Mutating a nanobody against an AMIN-like domain

An arginine on one strand of the target, the AMIN-like domain-containing protein from Solirubrobacterales, meets both CDR2 and CDR3 of the starting nanobody. Around it lie a tyrosine, an aspartate and several hydrophobic side chains. Every structure and binding verdict here is a computed prediction, and none has been checked by experiment.

Target sequence: MVKFLPKGLVVAVALLPAFTTAPKTASPRGDAALLYDATVGCHPTFDRFVIRARYSVPGYDVRYVGRIVAAPSGRPVSLLGTKRIRVAFNLAGGHNNVGTNLLAGILTPRCPNLVQVKETGDYEGTVSFGLGVRRMSGFRVFELTNPTRVVIDVAH

Starting nanobody, the binder: EVQLVESGGGLVQPGGSLRLSCAASGFTVSDAPMSWVRQAPGKGLEWVSYISNGRGSTNYADSVKGRFTISRDNSKNTLYLQMNSLRAEDTASYYCAREGDDAIGLDVWGQGTLVTVSS

Residues are numbered sequentially along each chain, not by an antibody scheme. At the outset, the binder's Y50 and E99 engage that arginine, target R52. CDR2 lies against target Y36, CDR3 reaches target H43, R48 and L144, and the framework rests on target L5, P6, L9, N146 and P147. Each mutant is made from, and compared with, the working design, meaning the best so far. All mutations are in the binder.

Mutant 1. Q: Sort L106F, in CDR3, into one of three bins: predicted stronger binder, weaker binder, or no change. A: No real change. Leucine packs against target L9, whereas phenylalanine only grazes target K7. The binder's V37 also leaves target L9, and its R55 stops packing on target L103. These contacts appear to be worth little, and the starting sequence remains the working design.

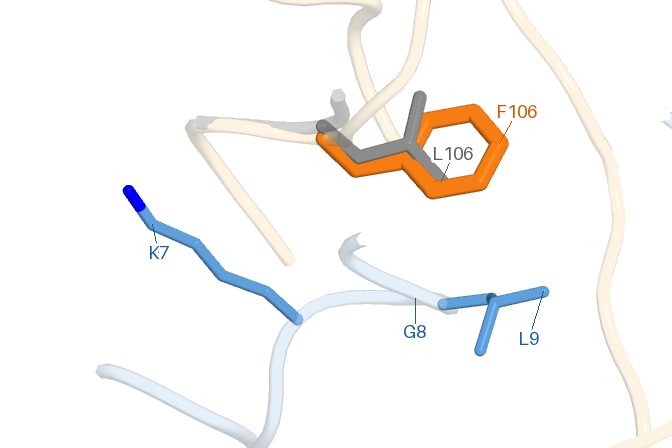
L106F beside target K7, G8 and L9, with the old side chain in gray, the new one in orange and target residues in blue. Here and below, any dashes link polar atoms that lie close in one sampled model; a bond that most other predictions lack is treated as absent in the text.

Mutant 2. Q: Is predicted binding to the target worse or better with D101P, in CDR3? A: Better. Aspartate brushes target G41, C42 and H43, and proline brushes only G41 and C42. Elsewhere some packing is lost, as is a hydrogen bond from the binder's D102 backbone to target R48, so the contacts do not explain the gain. One possibility is that the loop benefits from shedding a negative charge that has no partner. D101P enters the working design.

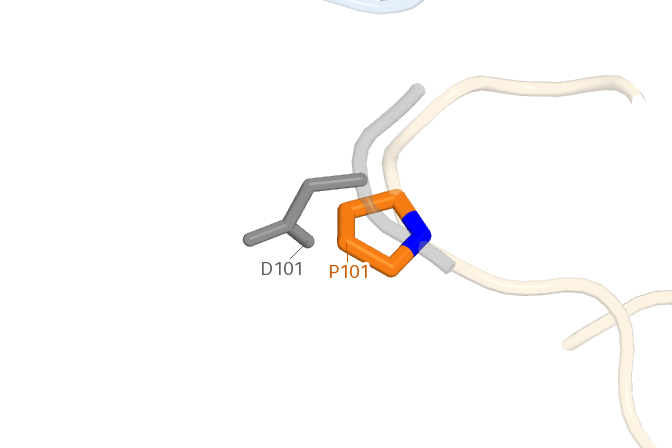
D101P, with no target residue near enough to be drawn.

Mutant 3. Q: Briefly: I104L, in CDR3, and predicted binding? A: Impairs it. Isoleucine packs against target R48, V50 and L144 while its backbone hydrogen-bonds to target R149. Leucine keeps that packing and reaches target V11 and V151 as well, but the bond to R149 disappears. The two side chains are the same size and branch at different carbons, so isoleucine's branch next to the backbone may help position the loop for that bond. I104 stays.

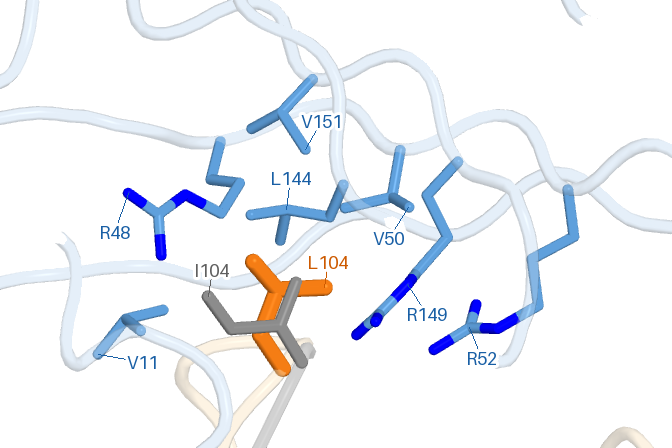
I104L among target V11, R48, V50, R52, L144, R149 and V151.

Mutant 4. Q: With G54R in CDR2 and A103G in CDR3, is the prediction a stronger binder, a weaker binder, or no change? A: A stronger binder. Glycine 54 has no lasting contact, but arginine there hydrogen-bonds to the backbone of target A38 and A104. Binder position 103 keeps its backbone bond to target R52 without the methyl group. The binder's D102 regains its backbone bond to target R48, although its R55 lets go of target N101 and its I104 of target V50. Arginine's reach and glycine's flexibility could each help, and their effects cannot be separated. Both mutations are carried forward.

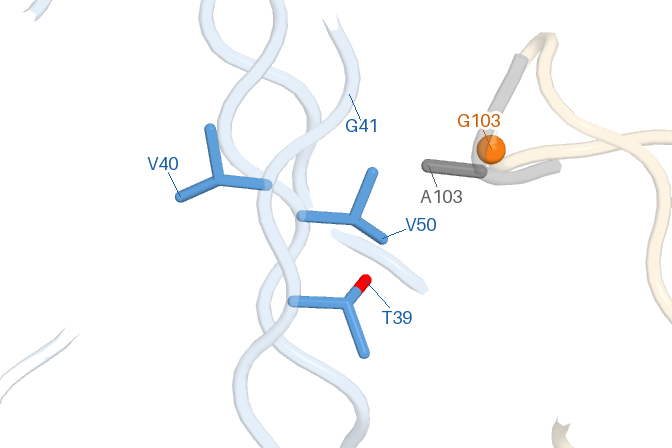
A103G near target T39, V40, G41 and V50.

Mutant 5. Q: In this background, is modelled binding worse or better with L106F? A: Neither; it is about the same. Leucine now only skims target F4, and phenylalanine finds no steady partner. The binder's D102 loses its backbone bond to target H43 at no evident cost. A larger hydrophobic group probably offers little without a surface to bury it against. L106 is retained.

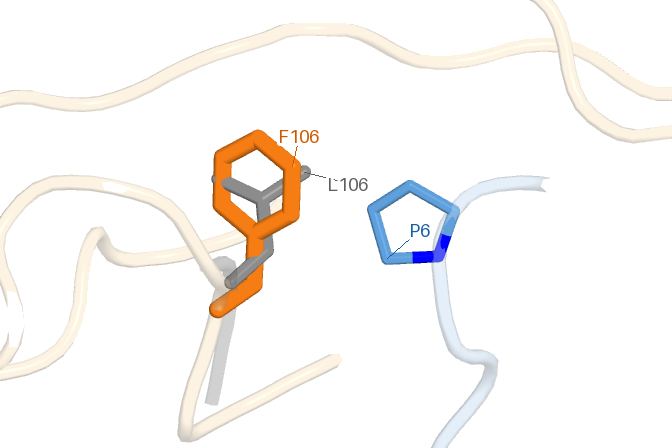
L106F near target P6.

Mutant 6. Q: What do N59Y in CDR2 and G103S in CDR3 together do to predicted binding? A: They impair it severely. In the working design, N59 hydrogen-bonds to target Y36 and packs against target Y36 and R54, while the G103 backbone bonds to target R52. The mutant yields no reliable bound arrangement, so its contacts cannot be read. Tyrosine might crowd the space beside Y36, or serine might disturb the CDR3 backbone, but neither can be singled out. Both are dropped.

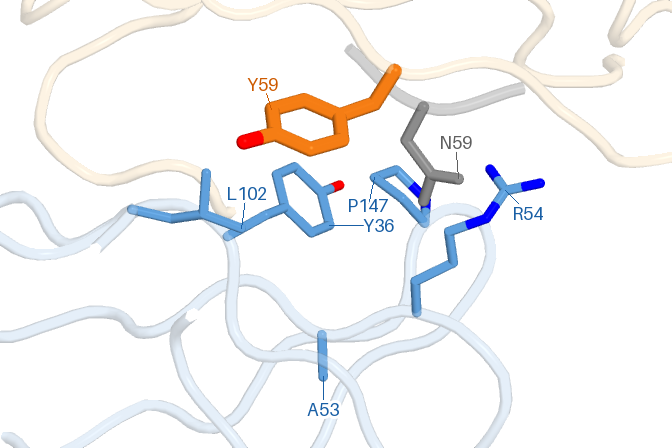
N59Y with target Y36, A53, R54, L102 and P147.

Mutant 7. Q: Which bin does the prediction give S57L, in CDR2: stronger binder, weaker binder, or no change? A: Weaker binder. Serine both packs against target Y36 and hydrogen-bonds to its backbone. Leucine preserves the packing but has no hydroxyl for the bond. Leaving that stretch of target backbone without a polar partner is a likely cost. The working design keeps S57.

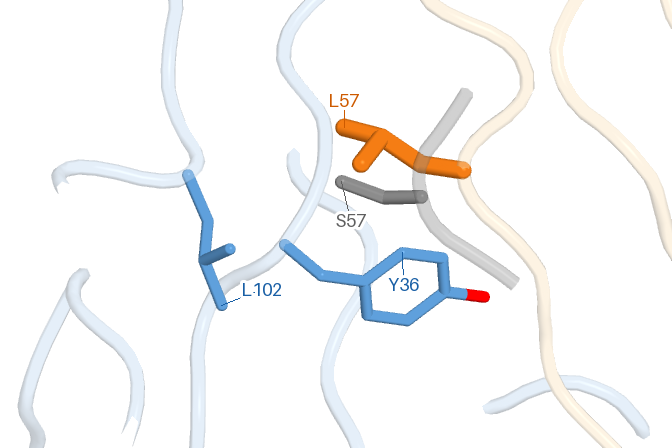
S57L next to target Y36 and L102.

Mutant 8. Q: Is binding expected to be worse or better with R55N, in CDR2? A: Better. By this stage arginine merely lies against target L102 and A104. The shorter asparagine hydrogen-bonds to the backbone of target Y36 and L102, and the nanobody shifts on the target. Framework W109 gains packing on target L5, while the binder's S57 gives up its bond to Y36. An amide can both donate and accept hydrogen bonds, which plausibly lets it link the strand and loop here and take over the serine's role. R55N joins the working design.

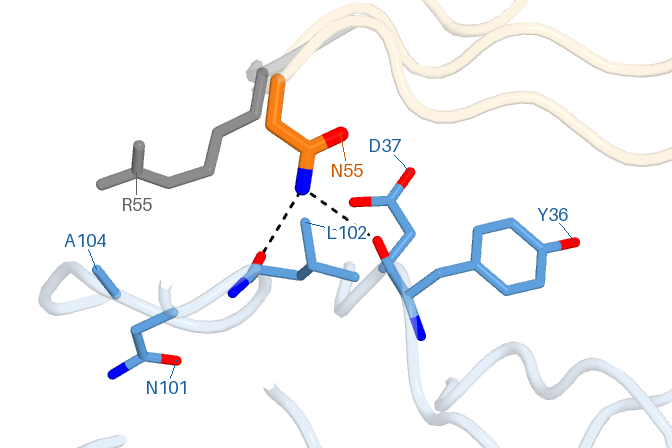
R55N among target Y36, D37, N101, L102 and A104.

Mutant 9. Q: Briefly: L106F and predicted binding, now that the nanobody has shifted? A: Essentially no effect. Leucine has no persistent contact in this pose, and phenylalanine makes only glancing contact with target K7 and G8. The position seems to lie at the fringe of the interface, where extra bulk is tolerated but goes unrewarded. The working design is unchanged.

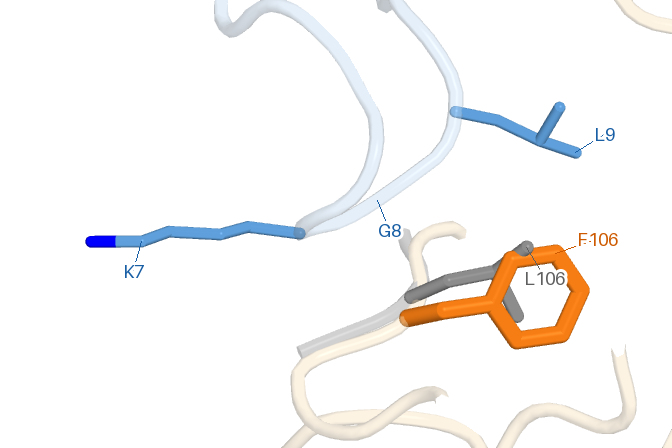
L106F alongside target K7, G8 and L9.

Mutant 10. Q: Sort the CDR2 pair Y50R and T58V by predicted binding: stronger, weaker, or no change. A: Much weaker. Tyrosine packs against target Y36 and R52 and hydrogen-bonds to target D37 and R52. Arginine forms a salt bridge with D37, but it loses the Y36 contact and puts a positive charge against R52. Valine at 58 lacks the backbone bond that threonine makes to target R54. That arginine instead meets the binder's Y60 backbone and D62, with the like-charged K65 close by. The binder's S52, N55 and S57 also lose contacts with target D37 or Y36. Charge repulsion and a loosened CDR2 are reasonable suspects, although the blame cannot be divided between the mutations. Neither is kept.

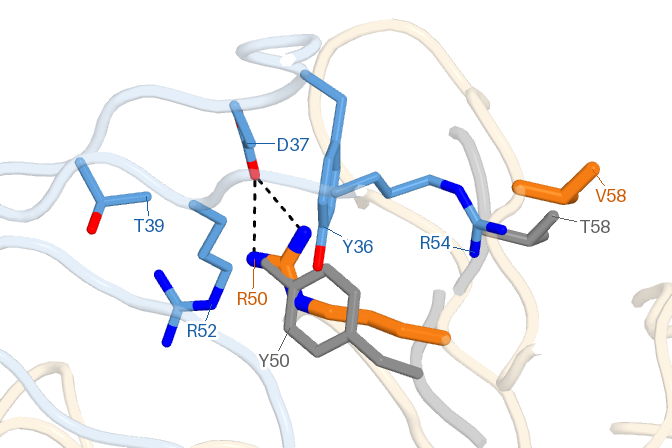
Y50R and T58V with target Y36, D37, T39, R52 and R54.

Mutant 11. Q: Does P101Q, in CDR3, make computed binding worse or better? A: Neither; it is roughly unchanged. Proline lightly touches target G41, C42 and H43, and glutamine does the same with G41 and H43. Since a flexible, neutral residue serves about as well, the earlier gain may owe more to removing aspartate than to proline's rigidity. P101 stays.

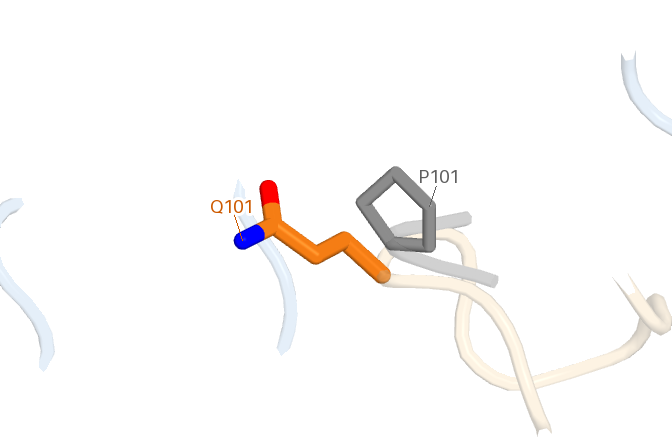
P101Q, with no target residue close enough to appear.

Mutant 12. Q: In short, what is N55G, in CDR2, predicted to do to binding? A: It impairs it greatly. Asparagine's bonds to the backbone of target Y36 and L102 vanish, glycine makes no steady contact, and the pose moves. The binder's S52 loses its bond to target D37, its R54 the bond to target A104, and its D102 the packing on target H43. Binder S57 recovers its bond to target Y36, evidently not enough to compensate. This suggests that the asparagine side chain anchors the surrounding network, and it is retained.

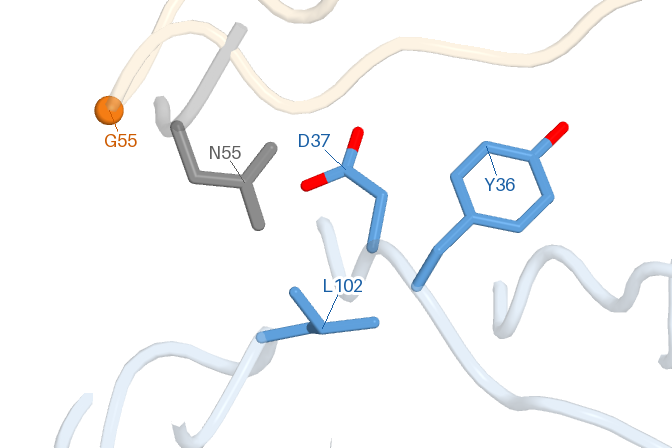
N55G beside target Y36, D37 and L102.

Mutant 13. Q: Where does the prediction place D31S, in CDR1, combined with P101Q: stronger binder, weaker binder, or no change? A: No appreciable change. Neither aspartate nor serine at 31 holds a contact with the target. Glutamine 101 replaces proline's light touches with a backbone bond to target H43. The binder's S57 bonds to target Y36 again, while its W109 leaves target L5. Because P101Q alone is also neutral, D31S appears to matter little. Neither mutation is adopted.

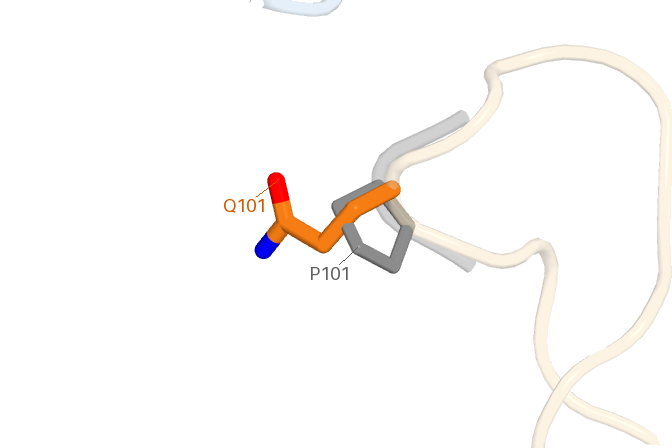
P101Q in this double mutant, with no target residue within drawing range.

Mutant 14. Q: Is predicted binding worse or better with I104F, in CDR3? A: Worse. Phenylalanine keeps isoleucine's packing on target R48 and L144 and adds target F142, but the backbone bond to target R149 is lost. So are the backbone bonds from binder D102 to target H43 and from binder G103 to target R52. New contacts from the binder's P101 to target T39 and G41, and from its R54 to target L103, do not make up the difference. As with leucine, more hydrophobic contact seems to come at the expense of the loop's backbone fit. I104 remains.

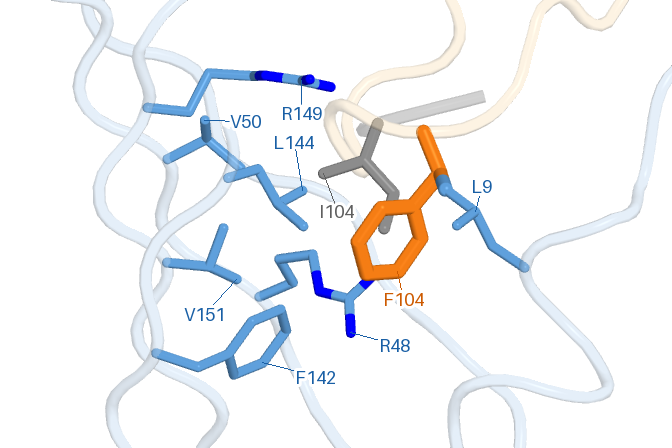
I104F among target L9, R48, V50, F142, L144, R149 and V151.

Mutant 15. Q: Briefly: D102N, in CDR3, and expected binding? A: Impairs it. Asparagine retains aspartate's packing on target H43 and backbone bond to target R48, but not the backbone bond to H43. Farther away, the binder's R54 loses a salt bridge it makes with target D37 in the working design, and gains contact with target L103. The H43 bond is lost harmlessly in mutant 5, so a likelier explanation is that a negative charge suits the neighbourhood of target R48 and H43. D102 is kept.

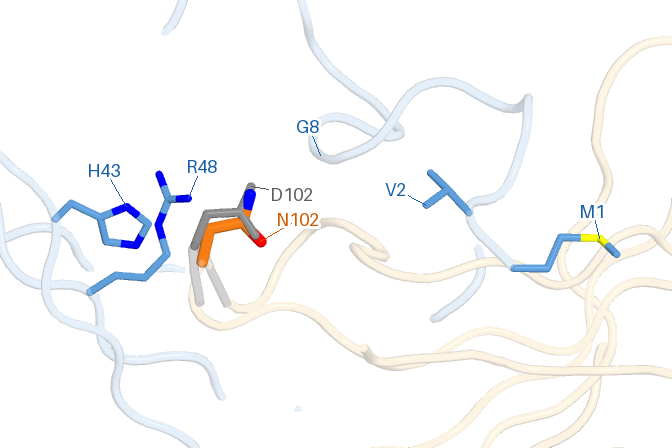
D102N with target M1, V2, G8, H43 and R48.

Mutant 16. Q: Sort L106V, in CDR3, into a predicted bin: stronger binder, weaker binder, or no change. A: No change to speak of. Where leucine has no stable contact, valine makes a backbone-to-backbone bond with target G8, and the pose shifts. The binder's D102 trades its backbone bonds to target H43 and R48 for a side-chain hydrogen bond and a salt bridge, respectively. Binder Y50 loses its hydrogen bond to target R52. The gains and losses apparently cancel, and L106 stays.

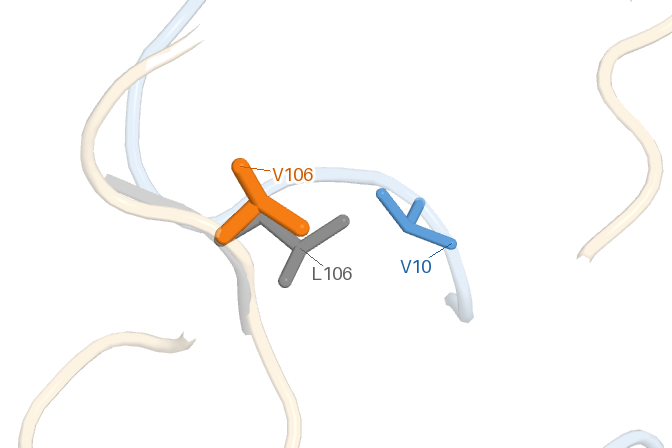
L106V near target V10.

The best design overall is mutant 8, which carries G54R, R55N, D101P and A103G. It is predicted to bind far better than the starting nanobody, though its modelled interface is only moderately confident.

Final sequence: EVQLVESGGGLVQPGGSLRLSCAASGFTVSDAPMSWVRQAPGKGLEWVSYISNRNGSTNYADSVKGRFTISRDNSKNTLYLQMNSLRAEDTASYYCAREGPDGIGLDVWGQGTLVTVSS

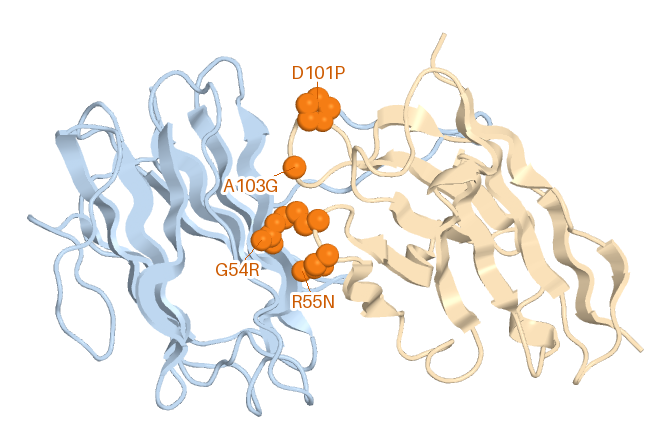
The whole final complex, with the target in pale blue, the binder in pale orange and side chains that differ from the start as orange spheres.

Against this target, the predictions favor a polar CDR2 fitted around target Y36, D37 and R52. The clearest preference is for asparagine at binder position 55, bonding to the backbone of target Y36 and L102. Serine is preferred to leucine at 57. In the final model, the binder's Y50 packs and hydrogen-bonds at the centre, its S52 and R54 engage target D37, its N59 holds target Y36, and its T58 backbone meets target R54, although none of these is tested alone.

In CDR3, the predictions favor a neutral residue at 101, aspartate at 102 near target H43 and R48, and isoleucine at 104, packing on target R48 and L144 with its backbone bonded to target R149. The binder's E99 and the backbone of its G103 complete the grip on target R52. Framework L45 and W109 cover target L5 and L9, and framework W47 rests on target N146 and P147. Binder positions 31 and 106 offer little with the residues tried.

The mutations to avoid, on these predictions, are glycine at 55, leucine at 57, asparagine at 102, leucine or phenylalanine at 104, and the pairs Y50R with T58V and N59Y with G103S. Extra hydrophobic contact is generally a poor trade here when it costs a hydrogen bond involving either partner's backbone.